The starting design was a nanobody modelled against the MGS-like domain of the carbamoyl phosphate synthase large chain from Mycobacterium sp.

Target sequence: GSLPSEGTVFVSVANRDKRSLVFPVKRLADLGFKVLATEGTAEMLRRNGIPCDEVRKHFEEPGAGRPARSAVEAIRAGDVAMVINTPYGNSGPRIDGYEIRSAAVSMNIPCITTVQGASAAVQGIEASLRGDIGVMSLQELHSELGN

Starting nanobody: EVQLVESGGGLVQPGGSLRLSCAASGFSLSTPSWIHWVRRAPGKGEELVARIIPTAGITYYADSVKGRFTISADISKNTAYLQMNSLRVEDTAVYYCARRPMGGGPNPRDPKIDHWGQGTLVTVSS

Predicted complex (target, then binder):
């Protein structure tokens, strides 16, 4: 699906990618996106001045002190417009990552799995906001912003 | 309560310049939102002139004003501005400041302006 211009982004990323995603996610927040994240990602984002709400991991039991909704539940409820979820590498294939991406596909939600993809998505969203609903490429939009 | 107060309108000759201000109160420009400048010429409907997301610095301009007008915001002063250069007679209008808040609700593509200023008159005449 096409990239959203606003709404909620869910972010859950591997430790090695957390630092590299601060700027793209900060930019999304500055553009007015609300941010949902799982525990470790939420802690990193908040430490970097990015407000976000926390959702629990898919297989964590709900209970006192844990968020009421899981990431998969938020996605399936239609409350998420875009997913940024990078693979965990040697952490093994976590079932949560598979369930997150499966939910995003079923809901026709863009699911971005690389740091470079997240940066490119932000650039595309900014270009769309500058040209409103135009179909111009990012390069064409920059040439049209004029003097 | 949320208020937007425009100032800076007046009479100017063609080719002249004016700077409009939109002082916000009851909310902070540090909260992401669109701030719009909209104009209404005598006997005509509303035209979006320019808009900005102050937290991100993302701007949009109508084709009729591109290259002549510049929208900006100073978050520390809670004020948005419209610098109007190379003014033409057809720029004569009442200029309004308007806010569209942003959020991640179920319908994020449904923009709603929720507050308008009272407007400031700009007259371009020789």
């Amino acid at each position: 699906g096409s990239l959203p211009s606003e709404g909620t982004v869910f972010v859950s990323v591997a430790n090695r990618d957390k630092r590299s995603l601060v700027f793209p996610v900060k930019r999304l927040a500055d553009l007015g996106f609300k941010v949902l994240a799982t525990e470790g990602t939420a802690e990193m984002l908040r430490r970097n001045g990015i407000p976000c709400d926390e959702v629990r991991k898919h297989f964590e039991e709900p209970g006192a002190g844990r968020p009421a909704r899981s990431a998969v539940e938020a996605i399936r409820a239609g409350d998420v417009a875009m997913v940024i979820n990078t693979p965990y590498g040697n952490s093994g294939p976590r079932i949560d990552g598979y369930e997150i991406r499966s939910a995003a596909v079923s809901m026709n939600i863009p699911c971005i799995t690389t740091v470079q993809g997240a940066s490119a998505a932000v650039q595309g969203i900014e270009a769309s906001l500058r040209g409103d609903i135009g179909v111009m490429s990012l390069q064409e939009l920059h040439s049209e912003l004029g003097n | 309560e949320v208020q937007l107060v425009e100032s800076g309108g007046g009479l100017v000759q063609p080719g002249g310049s004016l700077r409009l201000s939109c002082a916000a109160s009851g909310f902070s420009l540090s909260t992401p939102s669109w701030i719009h400048w909209v104009r209404r010429a005598p006997g005509k409907g509303e035209e979006l002139v320019a808009r900005i997301i102050p937290t991100a610095g993302i701007t949009y301009y109508a084709d009729s004003v591109k290259g002549r007008f510049t929208i900006s915001a100073d978050i520390s002063k809670n004020t948005a501005y419209l610098q109007m250069n190379s003014l033409r007679v057809e720029d004569t209008a009442v200029y309004y400041c308007a806010r569209r808040p942003m959020g991640g609700g179920p319908n994020p593509r449904d923009p709603k302006i929720d507050h308008w200023g009272q407007g400031t008159l700009v007259t371009v005449s020789s």

Its CDR2 lay against target helices: T55 met target D30, A56 met target R27, D30 and L31, and I58 rested against target L31, E126, L129 and R130. CDR3 reached toward the target's loops, where binder R100 formed a salt bridge with target E6. Residues were numbered sequentially along each chain, without an antibody scheme. Every structure, and every gain, loss or tie, was computed rather than measured.

The first candidate carried T55Y, replacing a threonine that lay against target D30 and hydrogen-bonded to its backbone. It scored far below the start, which remained the template. No reliable binding pose emerged, perhaps because tyrosine was too bulky for so close a contact.

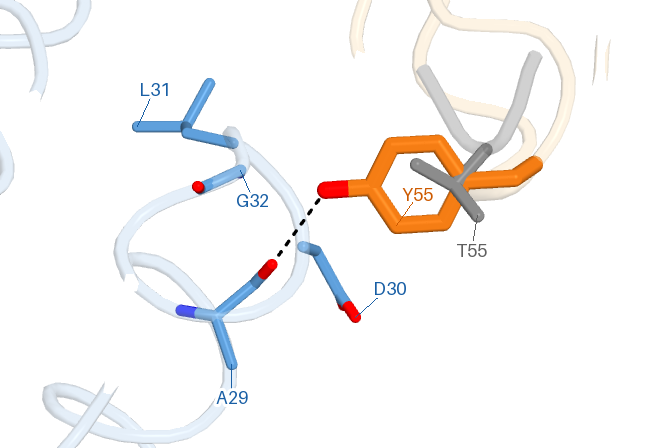
T55Y beside target A29, D30, L31 and G32, with the old side chain gray, the new one orange and target residues blue. Dashes in these pictures mark polar contacts in a single prediction; the description keeps to bonds found in a majority of the models.

M102R replaced a CDR3 methionine that leaned on target L31 and G32. This candidate scored far above the template and took its place. The arginine formed a salt bridge with target E6 and hydrogen-bonded to the backbone of target S5 and L31, so its positive tip probably suited a site offering an acid and carbonyl oxygens. Binder W34 also settled against target L129, and binder G103 gained a backbone hydrogen bond with target G32.

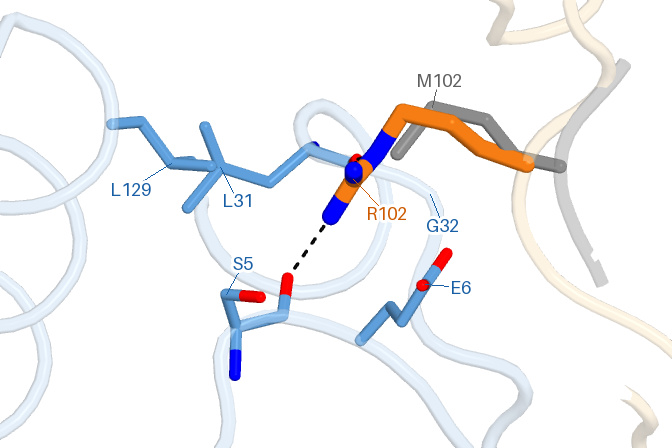
M102R with target S5, E6, L31, G32 and L129.

D110G removed a CDR3 aspartate that only grazed target E6. It was predicted to be harmless but was not kept. Glycine stayed equally peripheral, suggesting that the acid had contributed little, although binder I58 lost contact with target L31.

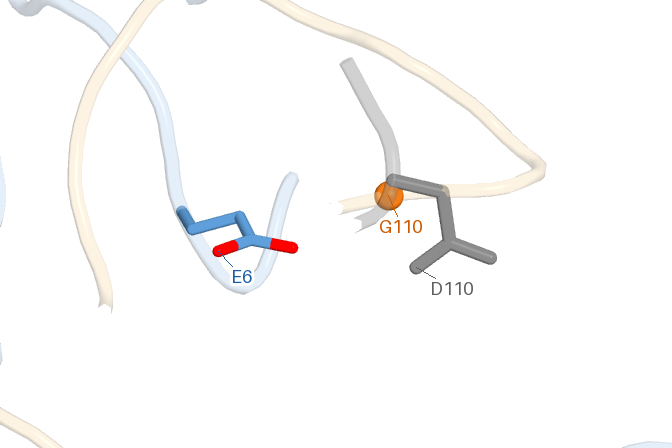
D110G near target E6, with the old binder overlaid on the new pose.

In CDR2, T59E replaced a threonine at the fringe of target L129 and R130. The candidate scored level with the template, which stayed. Glutamate merely brushed target R130, forming no salt bridge, and a new backbone hydrogen bond between binder I113 and target E144 brought no evident gain.

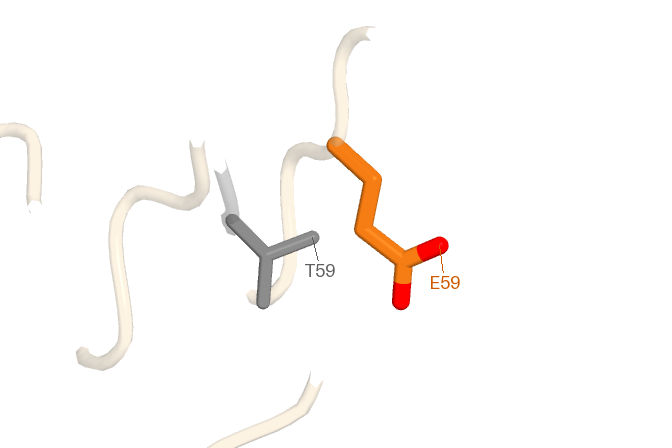
T59E, with no target residue close enough to be drawn.

R102M/D110G removed both the arginine bonded to target S5, E6 and L31 and the aspartate near target E6. The pair scored below the template. Methionine touched only target G32, glycine made no lasting contact, and binder G103 lost its bond to target G32. Since D110G alone had been harmless, losing the arginine was the likely cause.

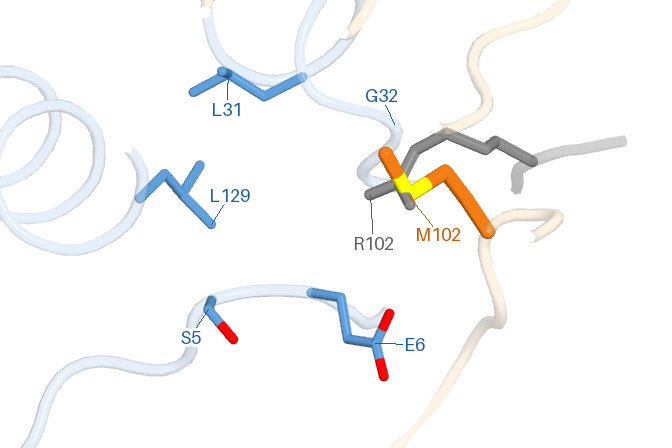
R102M with target S5, E6, L31, G32 and L129.

G103H added a side chain where CDR3 hydrogen-bonded, backbone to backbone, with target G32. The prediction was neutral, and the template kept its glycine. Histidine only skimmed target G32, so that bond appeared dispensable.

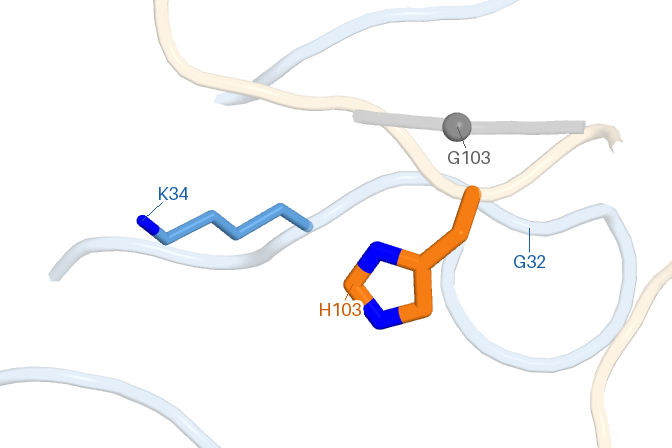
G103H near target G32 and K34, with the old binder overlaid on the new pose.

P106R/P111A replaced two CDR3 prolines, the first resting on target D79 and the second lacking any stable contact. The candidate scored above the template, and both substitutions were carried forward. Binder R106 lay along target V80, A81 and I109 and hydrogen-bonded to the backbone of target M107 and N108, while A111 remained unengaged. Binder P32 and R102 also gained packing contacts. Arginine's hydrocarbon stem and polar tip plausibly suited this mixed surface, but the pair's effects could not be separated.

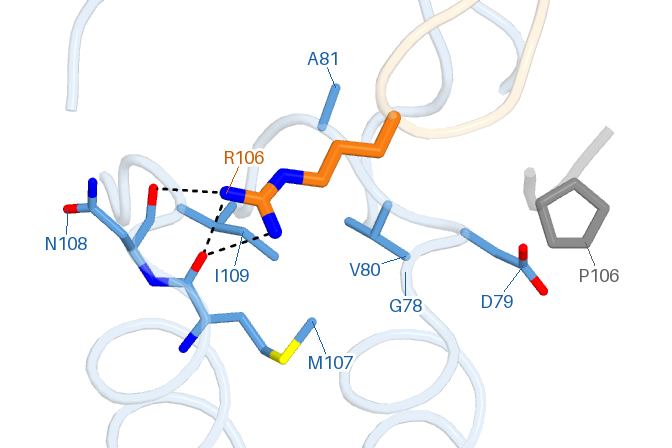
P106R with target G78 to A81 and M107 to I109, the old binder overlaid on the new pose.

T55N exchanged the threonine bonded to the backbone of target D30 for another small polar residue. It was predicted to be harmful. Asparagine hardly reached D30, and binder R102 and G103 lost backbone bonds to target K34 and E6, respectively. Together with T55Y, this suggested that the site needed threonine's particular shape and hydroxyl placement.

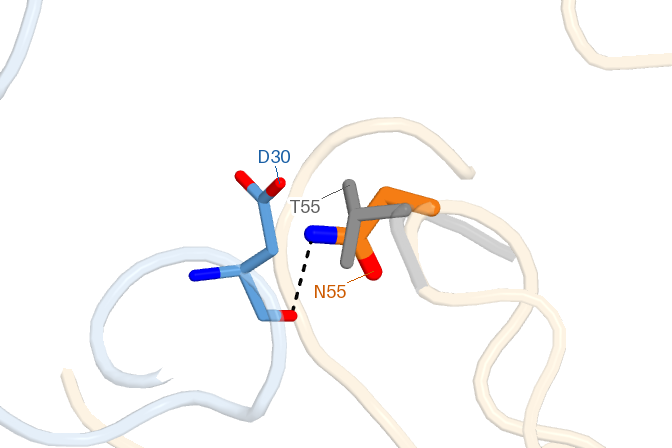
T55N beside target D30.

I53L altered a CDR2 isoleucine in only glancing contact with target D30, L31 and L129. The candidate fell far below the template. Leucine pressed against target L31, but the nanobody shifted, losing CDR3 backbone bonds to target G7 and K34. Moving the side chain's branch point may have disturbed how the loops were seated.

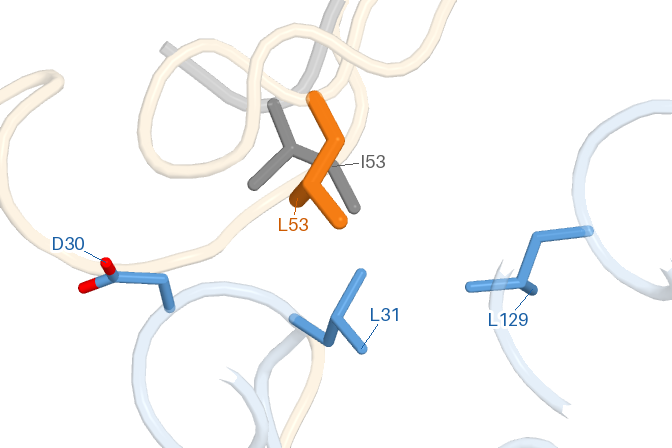
I53L with target D30, L31 and L129.

A56E replaced an alanine that nestled against target D30 and L31 while its backbone hydrogen-bonded to target R27. The substitution was predicted to be very harmful. The nanobody could no longer be placed with confidence, possibly because glutamate crowded the site and brought negative charge beside target D30.

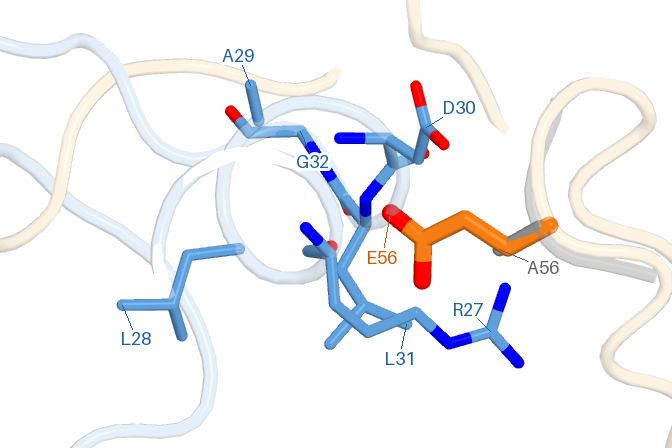
A56E with target R27 to G32, the variant overlaid on the earlier design's pose.

K112T shortened a CDR3 lysine that lightly touched target S143 and E144. It scored about even with the template and was not adopted. Threonine made no persistent contact, implying that the lysine had added little.

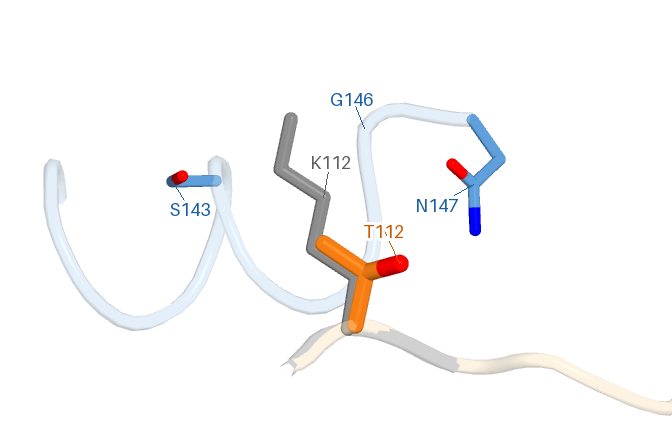
K112T near target S143, G146 and N147.

R106F replaced the arginine that spanned target V80, A81 and I109 and bonded to target M107 and N108. This candidate scored below the template. Phenylalanine rested on target G78 and D79 instead. Its ring could not supply arginine's hydrogen bonds, so hydrophobic bulk alone seemed insufficient.

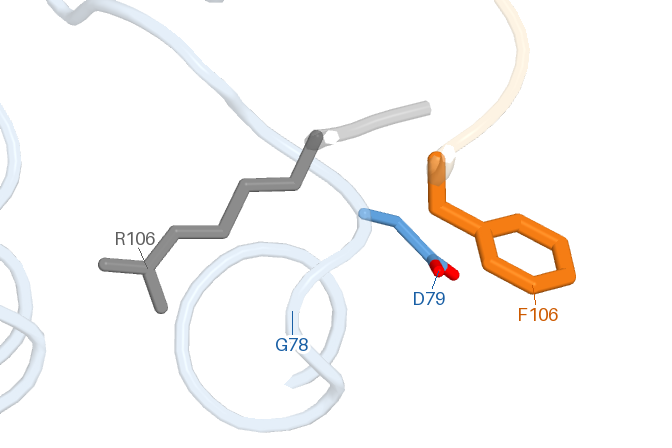
R106F near target G78 and D79, with the old binder overlaid on the new pose.

I113R put a positive charge where a CDR3 isoleucine sat against target E144 and L145. The predicted harm was large. Arginine found no stable partner despite the nearby acid, the pose moved, and binder R102 lost its salt bridge with target E6. Isoleucine's compact, nonpolar fit had probably helped hold CDR3 in place.

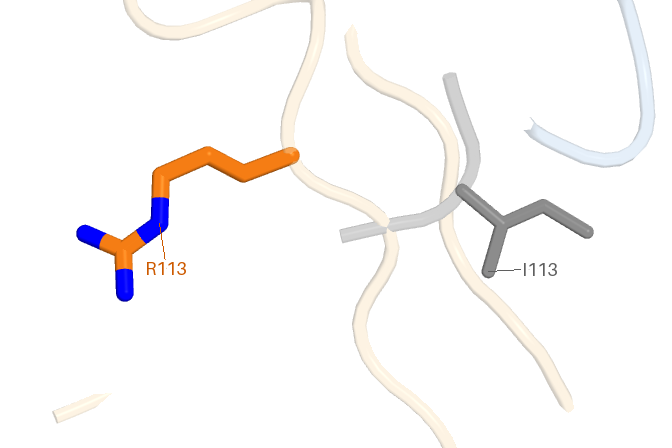
I113R, with the old binder overlaid on the new pose and no target residue close enough to be drawn.

R100Y/I113Y replaced that same isoleucine along with an arginine salt-bridged to target E6 and E144. Together they scored far below the template. The salt bridges vanished, and binder Y100 and Y113 only brushed target E140 and E144, respectively. Lost charge pairing, lost packing or both could have been responsible.

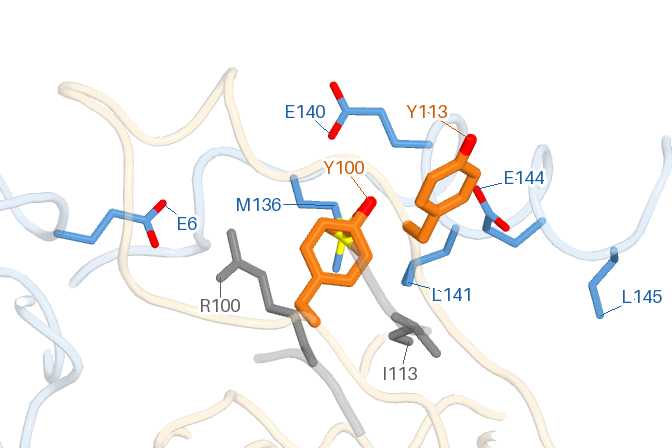
R100Y/I113Y with target E6, M136, E140, L141, E144 and L145.

R106P/K112Y changed the arginine bonded to target M107 and N108 and the lysine bordering target S143 and E144. The combination was predicted to be strongly harmful. Proline sat on target G78 and D79 without those hydrogen bonds, while tyrosine lay against target S143. The result fitted the importance of binder R106 suggested by R106F, although K112Y was never tested alone.

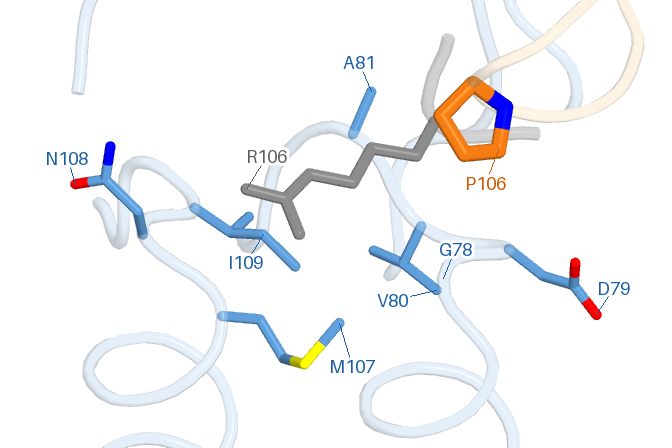
R106P with target G78 to A81 and M107 to I109.

The best design overall carried M102R/P106R/P111A and scored far above the start, with a confidently predicted interface.

Final nanobody: EVQLVESGGGLVQPGGSLRLSCAASGFSLSTPSWIHWVRRAPGKGEELVARIIPTAGITYYADSVKGRFTISADISKNTAYLQMNSLRVEDTAVYYCARRPRGGGRNPRDAKIDHWGQGTLVTVSS

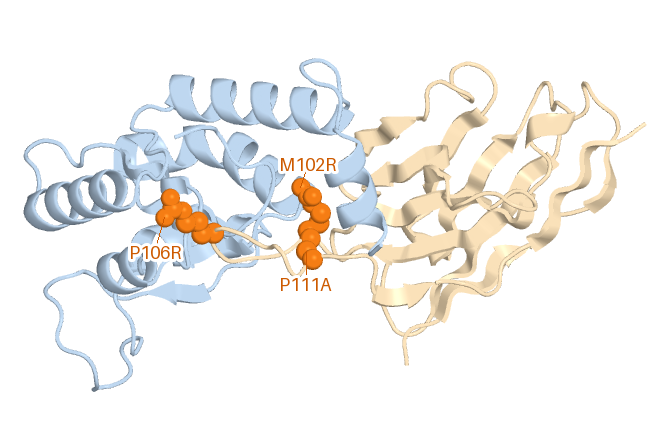
The final complex, with the target pale blue, the binder pale orange and the side chains that differ from the start as orange spheres.

Against this target, the predictions favored arginines in CDR3: R100 paired with target E6 and E144, R102 engaged target E6 and nearby backbone, and R106 combined nonpolar packing with hydrogen bonds to the backbone of target M107 and N108. They also favored compact, nonpolar I113 against target E144 and L145. In CDR2 they preferred isoleucine at 53, threonine at 55 and a small alanine at 56, around target D30 and L31, with binder I58 supplying further packing. Binder positions 59, 103, 110 and 112 each tolerated the single substitution tried, without gain. The predictions argued against adding bulk or charge at the close CDR2 contacts, replacing the CDR3 arginines or I113, and assuming that a conservative swap at a lightly touching position was safe.